The starting design is an antibody Fv that sits across the strands of its target, a HicA-like toxin from an unclassified Woodruffvirus. Its light chain also reaches a helix, while its heavy chain meets the neighbouring loops. Every structure and outcome here is computed; none comes from a measurement.

Target sequence: MMAGLRKDVDRILKRLEADYDCTVRSTGKDHWRVTRPGHQPITMSRTPSDQRVLRNIEADVRKYLGIDLKKRG

Starting design: VH: EVQLQESGAELMKPGASVKISCKATGYIFTHYQIEWIKQRPGHSLEWIGEIHPQNGETYYNEKVKGKVTFTADASSNTAYMQLSSLTSEDSAVYYCARFSSRRVYWGQGTTLTVSS VL: DIELTQSPATLSVTPGDSVSLSCRASQSVTWQLHWYQQKSHESPRLLIKYINELQSGIPSRFSGSGSGTDFTLSINSVETEDFGVYFCQQSMEDPLTFGGGTKLDIK

Structure prediction before any mutation:
């Protein structure tokens, strides 16, 4: 992990918008809200401090948005 | 093909109310939010807010609270914007749009003229 | 609210010139900066999403660049069909906001 965790989260979110028709909006604090058509929204921190946050994001994205980030499409 | 078709131009008196419609076709209506945008002549675009037809959740620009109400009717695939207590500052073209992440679709615009 | 400041307000050019239009945000908008073209009496037309992603059907003479708070729309060799008003827009947070626009005119 040479890049900061914040850059890693941003990369995931940009991929979700570009490839999966998700919408990413800041909630005005240090959180993102992510929505996908037909799915429940998820939220996550904009300022992650722990590597485990990436695994938690992958799990939430899989569970609530139906997206497996370890697969291509 | 995705299309957003708005209701026709409106000429209104100050103090009245108006309801502008936006009929969506070509996609699953409840899956995407509808944005509403105002443009006064010679001015930039101003976001009014959005409605999420899936659950009826609405978000308004704070500048228009009390002026604007959004509704959506999933049975007719139509979103509505009602403006109340009209003044000349409400004279504008009003767009509905779908700002989803990859593609953006705009209605043709509804011209509202408020004239004393 | 995130303010988007576009400059110049008006840019007069001859077809064949290359131009750059500036958009500056009052705070970071991450990757969520987009560019629109609007011609008289028409709905806005999306040109570029996410800073630099050229939309389908948009000529390759259009390009976008920048990061964080400072963004540029470039038009290489302007054509007569390019005259109109250009807006930047951020989608990072509510309220969504647009820049004041840059009008591209024939010299």
């Amino acid at each position: 992990m040479m890049a900061g965790l914040r850059k890693d989260v941003d990369r995931i979110l940009k991929r979700l918008e570009a490839d999966y028709d998700c919408t990413v909006r800041s909630t005005g604090k240090d959180h993102w809200r992510v929505t996908r058509p037909g799915h429940q929204p998820i939220t996550m921190s904009r300022t992650p401090s722990d590597q485990r946050v990436l695994r938690n994001i992958e799990a939430d994205v899989r569970k609530y948005l139906g997206i497996d980030l370890k697969k291509r499409g | 093909e995705v299309q957003l078709q708005e209701s026709g131009a409106e000429l209104m008196k100050p103090g009245a109310s108006v309801k502008i419609s936006c009929k969506a076709t070509g996609y699953i209506f409840t899956h995407y939010q509808i944005e509403w945008i105002k443009q006064r002549p010679g001015h930039s675009l101003e976001w009014i807010g959005e409605i999420h037809p899936q659950n009826g959740e609405t978000y308004y620009n704070e500048k228009v609270k009390g002026k604007v109400t959004f509704t959506a009717d999933a049975s007719s695939n139509t979103a509505y914007m009602q403006l109340s207590s009209l003044t000349s500052e409400d004279s504008a073209v009003y767009y509905c749009a779908r700002f989803s992440s990859r593609r953006v679709y705009w209605g043709q615009g509804t011209t509202l003229t408020v004239s004393s | 609210d995130i303010e988007l400041t576009q400059s110049p307000a008006t840019l007069s050019v001859t077809p064949g010139d290359s131009v750059s239009l500036s958009c500056r945000a009052s705070q970071s908008v991450t990757w969520q900066l987009h560019w629109y073209q609007q011609k008289s009496h028409e709905s806005p037309r999306l040109l570029i999403k996410y800073i630099n992603e050229l939309q389908s059907g948009i000529p390759s003479r259009f390009s976008g660049s920048g990061s964080g708070t400072d963004f540029t729309l470039s038009i290489n060799s302007v054509e007569t069909e390019d005259f109109g008003v250009y807006f930047c827009q951020q989608s990072m947070e509510d309220p969504l906001t647009f820049g004041g626009g840059t009008k591209l005119d024939i010299k």

Binder residues carry H: for heavy chain or L: for light chain, and target residues have no prefix. Numbering runs sequentially along each chain rather than following an antibody scheme.

Target R25 forms salt bridges with H:E35, H:E50 and L:D94 and rests against L:L96, while R33 pairs with H:E57 and H:Y59. H:Y32 and H:S101 hydrogen-bond to D21, and H:H31 lies against P37 and G38. L:W31 covers the helix, L:T30 and L:M92 touch W32, and L:M92 bonds backbone to backbone with S26. Each variant is made from the template, the best design so far, which begins as this one.

Is binding enhanced in the H:H31→Y/H:Q33→H/L:M92→W/L:L96→W variant?

Prediction: No, modelled binding is diminished. L:W92 keeps the backbone bond to S26 but loses methionine's contact with W32. H:Y31 and L:W96 merely repeat their predecessors' contacts, and H:H33 stays peripheral, so the added bulk seems to buy little.

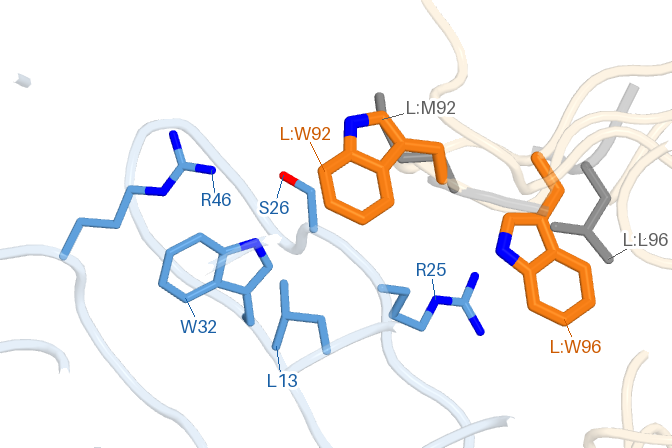
L:M92→W/L:L96→W near R25, S26 and W32, with old side chains gray, new ones orange and target residues blue. Here and below, any dashes link polar atoms that lie close in one sampled model; some don't hold up in repeat predictions, and the text doesn't count them.

Suppose H:S100→K/H:R102→Y/L:T30→H/L:M92→L is introduced. What happens to binding?

Prediction: It is expected to weaken. H:K100 gains a salt bridge to D21, L:H30 bonds to D10, L:L92 touches S26 and W32, and H:Y102 only grazes A18. The H:E57 bridge to R33 disappears, but these mostly attractive changes do not explain the decline.

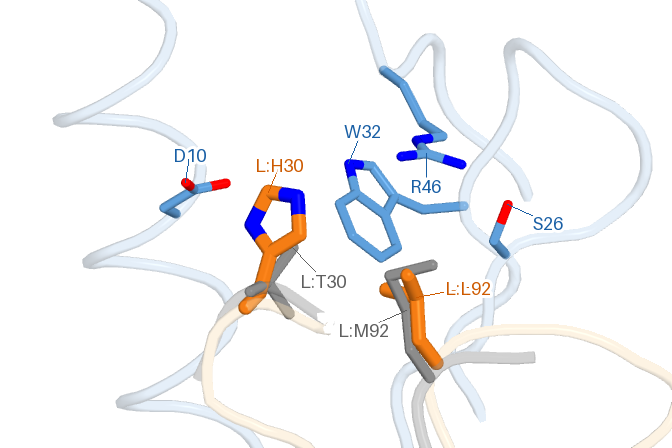
L:M92→L/L:T30→H beside D10, S26, W32 and R46.

Might H:R102→L/L:M92→N make this a weaker binder?

Prediction: Yes, a far weaker one in the model. H:L102 settles against D21, but L:N92 loses both the S26 backbone bond and the close fit with W32. A short polar side chain probably suits this aromatic surface poorly, though the two edits cannot be separated.

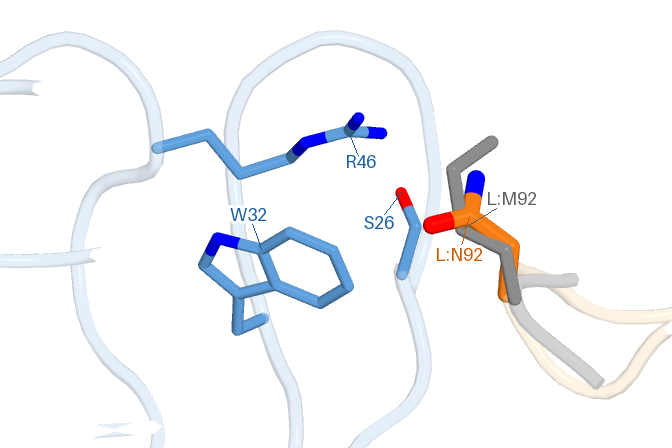
L:M92→N beside S26, W32 and R46.

Could H:E50→P/L:L96→F cost the binder some of its grip?

Prediction: Yes, the computed grip loosens greatly. L:F96 leans on R25 as leucine does, but proline at H:50, in CDR-H2, removes a salt bridge to that arginine. Losing the acid is the likelier cause, and proline may also strain the backbone.

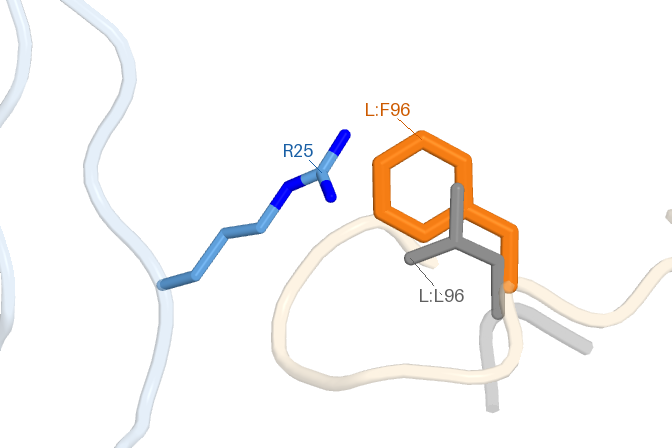
L:L96→F next to R25.

Does L:E93→R/L:L96→R enhance binding?

Prediction: No, predicted binding is essentially unaltered, and the template stays. In CDR-L3, L:R93 exchanges packing against S26 for a hydrogen bond, while L:R96 brings positive charge close to R25. A new salt bridge from L:E53 to K14 may help offset any repulsion.

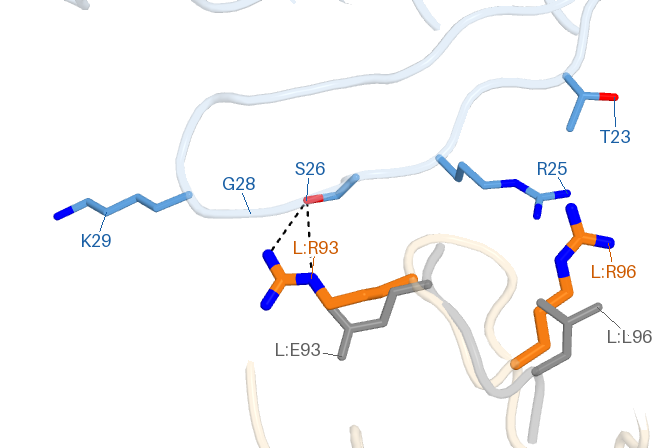
L:E93→R/L:L96→R near T23, R25 and S26.

Suppose the binder carries H:S101→V/L:M92→I. How does binding respond?

Prediction: It is expected to weaken sharply. H:S101, in CDR-H3, hydrogen-bonds to D21 and the backbone of E17; valine has no hydroxyl and only presses against them. L:I92 keeps the S26 bond but loses W32, so either edit could contribute.

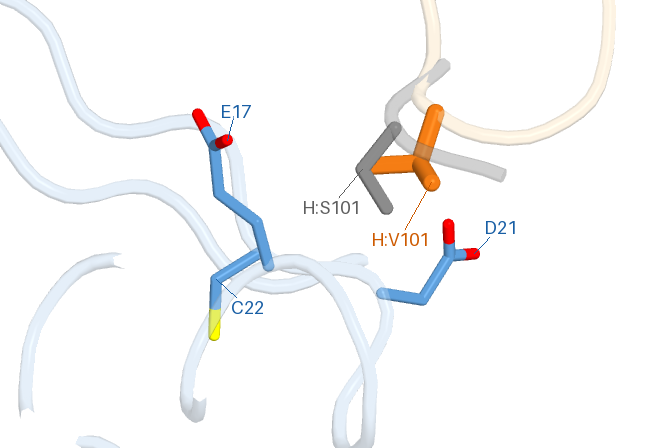
H:S101→V beside E17, D21 and C22.

Would you expect H:E57→D/H:R102→M to make a weaker binder?

Prediction: Not weaker, just about equivalent in the model, so neither edit is kept. The shorter H:D57 no longer reaches R33. Meanwhile H:M102 meets D21 through packing and a backbone bond, where arginine only brushes it, and H:S100 also bonds to D21. Either the changes balance, or the lost bridge matters little.

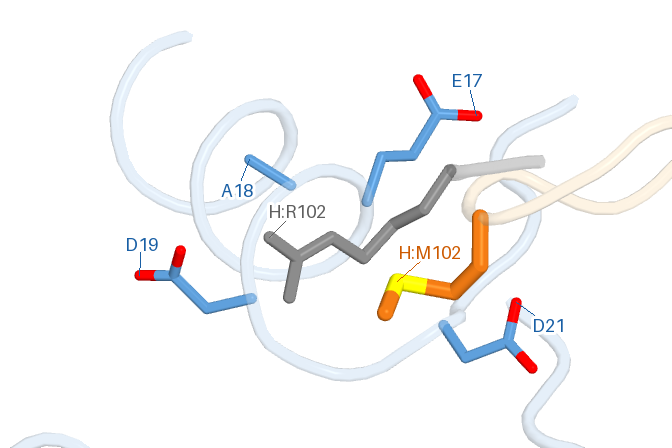
H:R102→M near E17, A18, D19 and D21.

Could H:E50→S/L:L96→D loosen the grip on the target?

Prediction: Yes, the modelled grip is much looser. H:S50 gives up the salt bridge to R25, while L:D96 forms one in place of leucine's packing. An acid supplied from this other position apparently cannot replace the original glutamate and leucine.

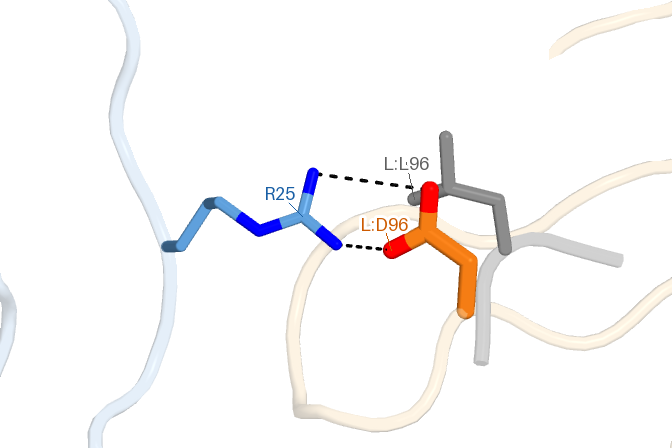
L:L96→D next to R25.

Is binding enhanced by H:Y32→R/H:R102→S?

Prediction: No, computed binding is about the same, and the template stands. H:R32, in CDR-H1, turns tyrosine's hydrogen bond with D21 into a salt bridge but leaves P37, and H:S102 remains marginal. New bonds to T23 and G38 come with lost ones to E17 and R33, suggesting an even trade.

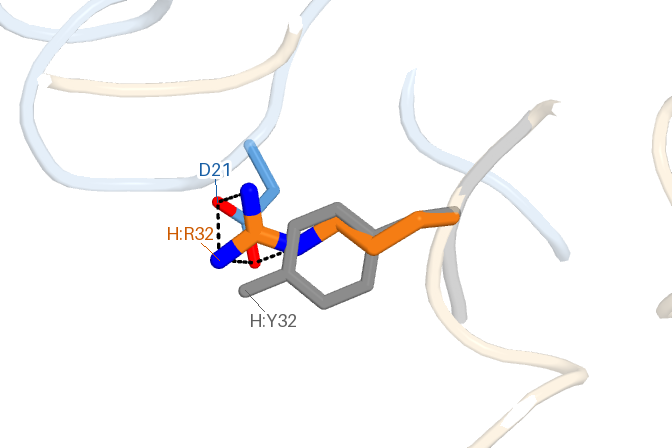
H:Y32→R beside D21, with the old binder laid onto the new pose.

Suppose H:S101→D/L:L96→S is introduced. What becomes of binding?

Prediction: It is expected to weaken. H:D101 keeps its backbone bond to D21, but loses serine's other hydrogen bonds and places one acid beside another. The small L:S96 hardly reaches R25. Repulsion and lost packing are both plausible causes.

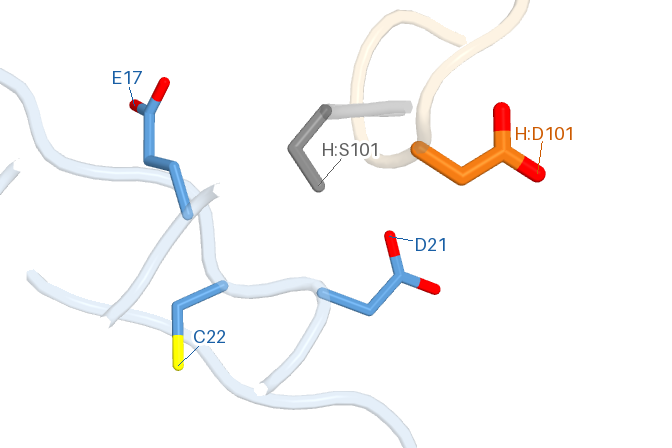
H:S101→D beside E17, D21 and C22.

Might the H:R102→A/L:L96→F variant be a weaker binder?

Prediction: Yes, it is modelled as weaker. H:A102 gains a backbone bond to D21, L:F96 retains contact with R25, and H:E57 loses R33. The contacts give no clear cause, though an aromatic at L:96 again accompanies a decline, hinting that a ring fits poorly there.

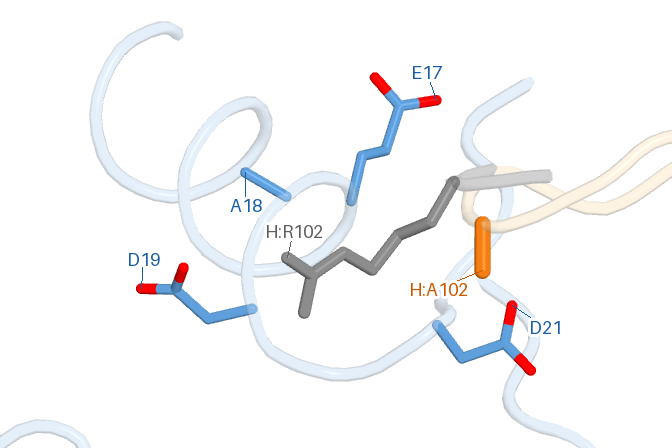
H:R102→A near E17, A18, D19 and D21.

Could H:H31→F/H:F99→R cost the binder some grip?

Prediction: No, the predicted grip tightens, and this variant becomes the template. H:F31 lies against P37, a reasonable partner for a nonpolar ring, whereas histidine touches G38 too. H:R99 replaces a residue with no stable target contact and brings like charge near R25, while H:E57 loses its bridge to R33. These contacts do not account for the gain.

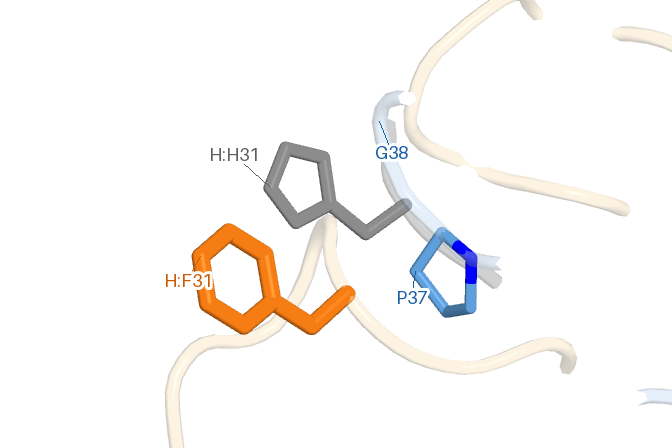
H:H31→F beside P37 and G38.

Does H:H52→N/H:R102→N/L:T30→L/L:M92→F enhance binding?

Prediction: Yes, modelled binding is enhanced, and all four edits join the template. Where H:R102 has no lasting contact in the preceding template, H:N102 bonds to D21 through both backbone and side chain. H:S100 and H:S101 add bonds to D21 and the C22 backbone, respectively.

L:F92 preserves the S26 backbone bond and spreads across S26, W32 and R46. L:L30 keeps contact with W32, and H:N52, like histidine, stays off the target. The richer polar network and broader packing may both help, but no single edit can take the credit.

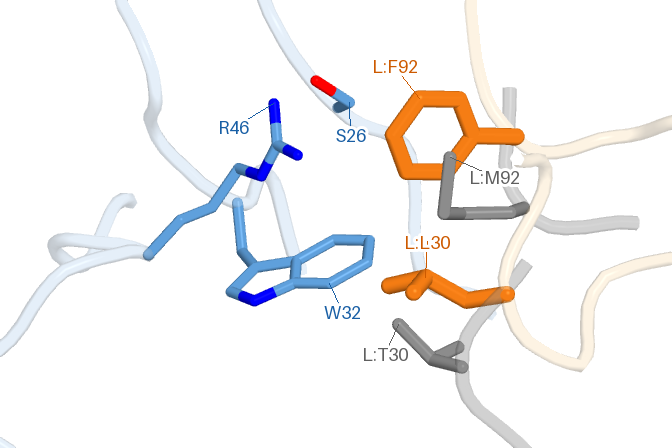
L:M92→F/L:T30→L beside S26, W32 and R46.

Suppose H:N102→R/L:S91→V is made. What happens to binding?

Prediction: Little change is expected, and the template is retained. H:R102 keeps the backbone bond and packing at D21, trading the side-chain bond for one to the D19 backbone. L:V91, like serine, only skims V24 and R25. Asparagine at H:102 therefore seems dispensable.

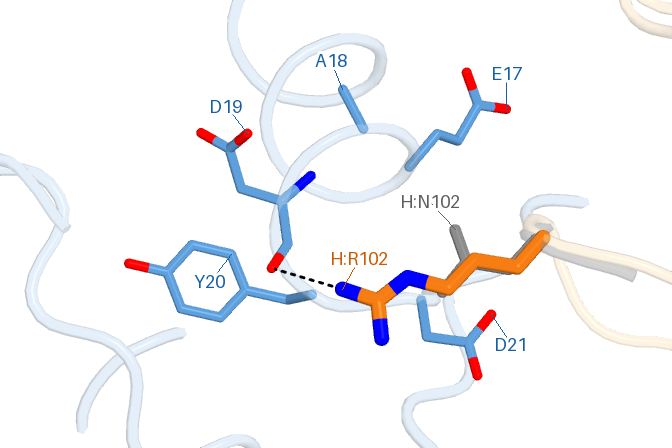
H:N102→R near E17, D19 and D21.

Would H:E50→G/H:S100→L make this a weaker binder?

Prediction: Yes, it is computed to be far weaker. Glycine removes the salt bridge to R25, and H:L100 loses serine's hydrogen bond to D21. H:F31 also loses contacts at P37 and G38. Both edits remove a polar partner from a charged target residue, which probably drives the drop.

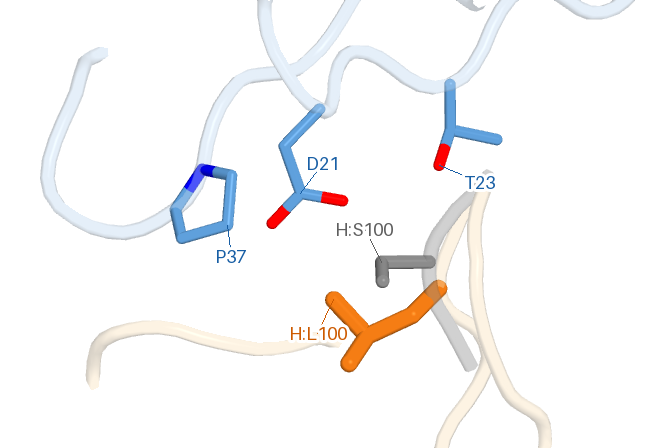
H:S100→L near D21, T23 and P37.

Could H:E50→H/L:L30→V cost some grip on the target?

Prediction: Yes, the predicted grip loosens severely. L:V30 still touches W32, but H:H50 makes no lasting target contact, and H:F31 slips from G38. Histidine lacks glutamate's negative charge, so the missing bridge to R25 is again the leading explanation.

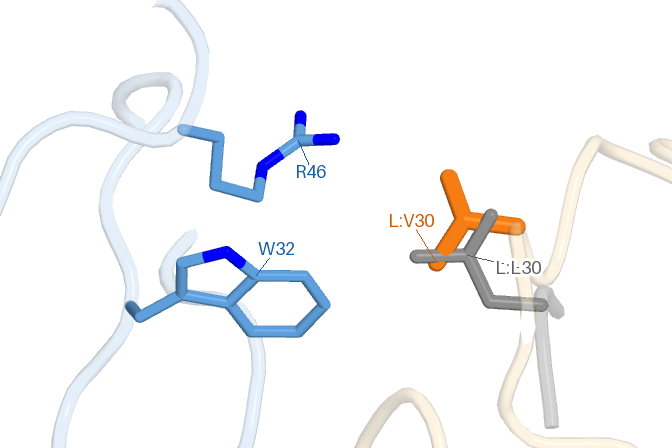
L:L30→V beside W32 and R46.

Is binding enhanced in the H:Q54→M/L:Q32→L variant?

Prediction: Yes, computed binding is enhanced, and both edits enter the template. H:M54, in CDR-H2, lies along G38, H39 and Q40, a loop that glutamine scarcely reaches. L:L32, in CDR-L1, gives up the hydrogen bond that glutamine makes to E17 in the preceding template and nestles against V24 and W32. L:D94 also gains a bridge to R33. Nonpolar packing appears to outweigh the lost contacts, though each edit's share is unknown.

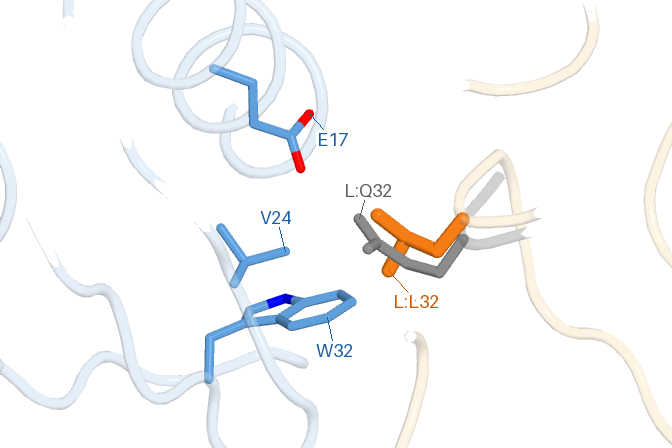
L:Q32→L beside E17, V24 and W32.

This variant is the best design overall and is predicted to bind far better than the start. It carries H:H31→F/H:H52→N/H:Q54→M/H:F99→R/H:R102→N and L:T30→L/L:Q32→L/L:M92→F, and its interface is modelled with confidence.

Final design: VH: EVQLQESGAELMKPGASVKISCKATGYIFTFYQIEWIKQRPGHSLEWIGEINPMNGETYYNEKVKGKVTFTADASSNTAYMQLSSLTSEDSAVYYCARRSSNRVYWGQGTTLTVSS VL: DIELTQSPATLSVTPGDSVSLSCRASQSVLWLLHWYQQKSHESPRLLIKYINELQSGIPSRFSGSGSGTDFTLSINSVETEDFGVYFCQQSFEDPLTFGGGTKLDIK

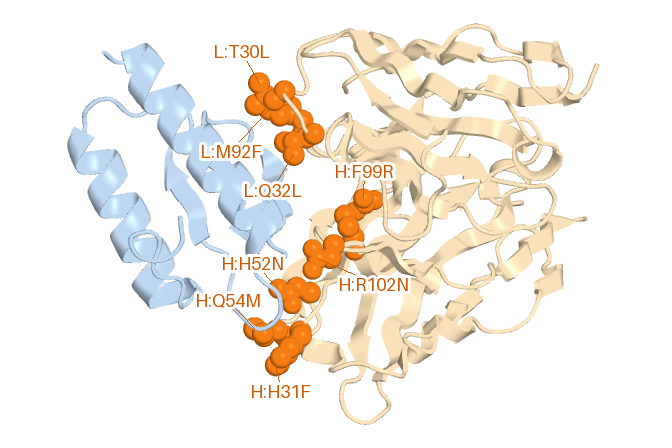
The whole final complex, with the target pale blue, the binder pale orange and side chains that differ from the start as orange spheres.

The predictions favor well-placed acids facing the target's strand arginines. H:E50 and L:D94 each bridge R25 and R33 in the final model, with L:L96 against R25. Every variant lacking H:E50 fares far worse, although each has a second edit. The bridge from H:E57 appears expendable, and added positive charge near R25 can be tolerated.

Around D21, they favor small hydrogen-bonding side chains, namely H:S100 and H:S101, with more freedom at H:102. Around W32, they favor nonpolar cover from L:L30, L:L32 and L:F92, with the backbone bond from L:92 to S26 intact. H:F31, H:Y32 and H:M54 supply aromatic or flexible nonpolar surfaces for the loop from P37 to Q40, while the unedited L:W31 covers the helix.

Because the edits come in combinations, the cautions are inferences. The predictions argue against removing the acid at H:50, putting valine or aspartate at H:101, enlarging H:100, placing an aromatic or a small polar residue at L:96, or choosing a side chain at L:92 that loses touch with W32.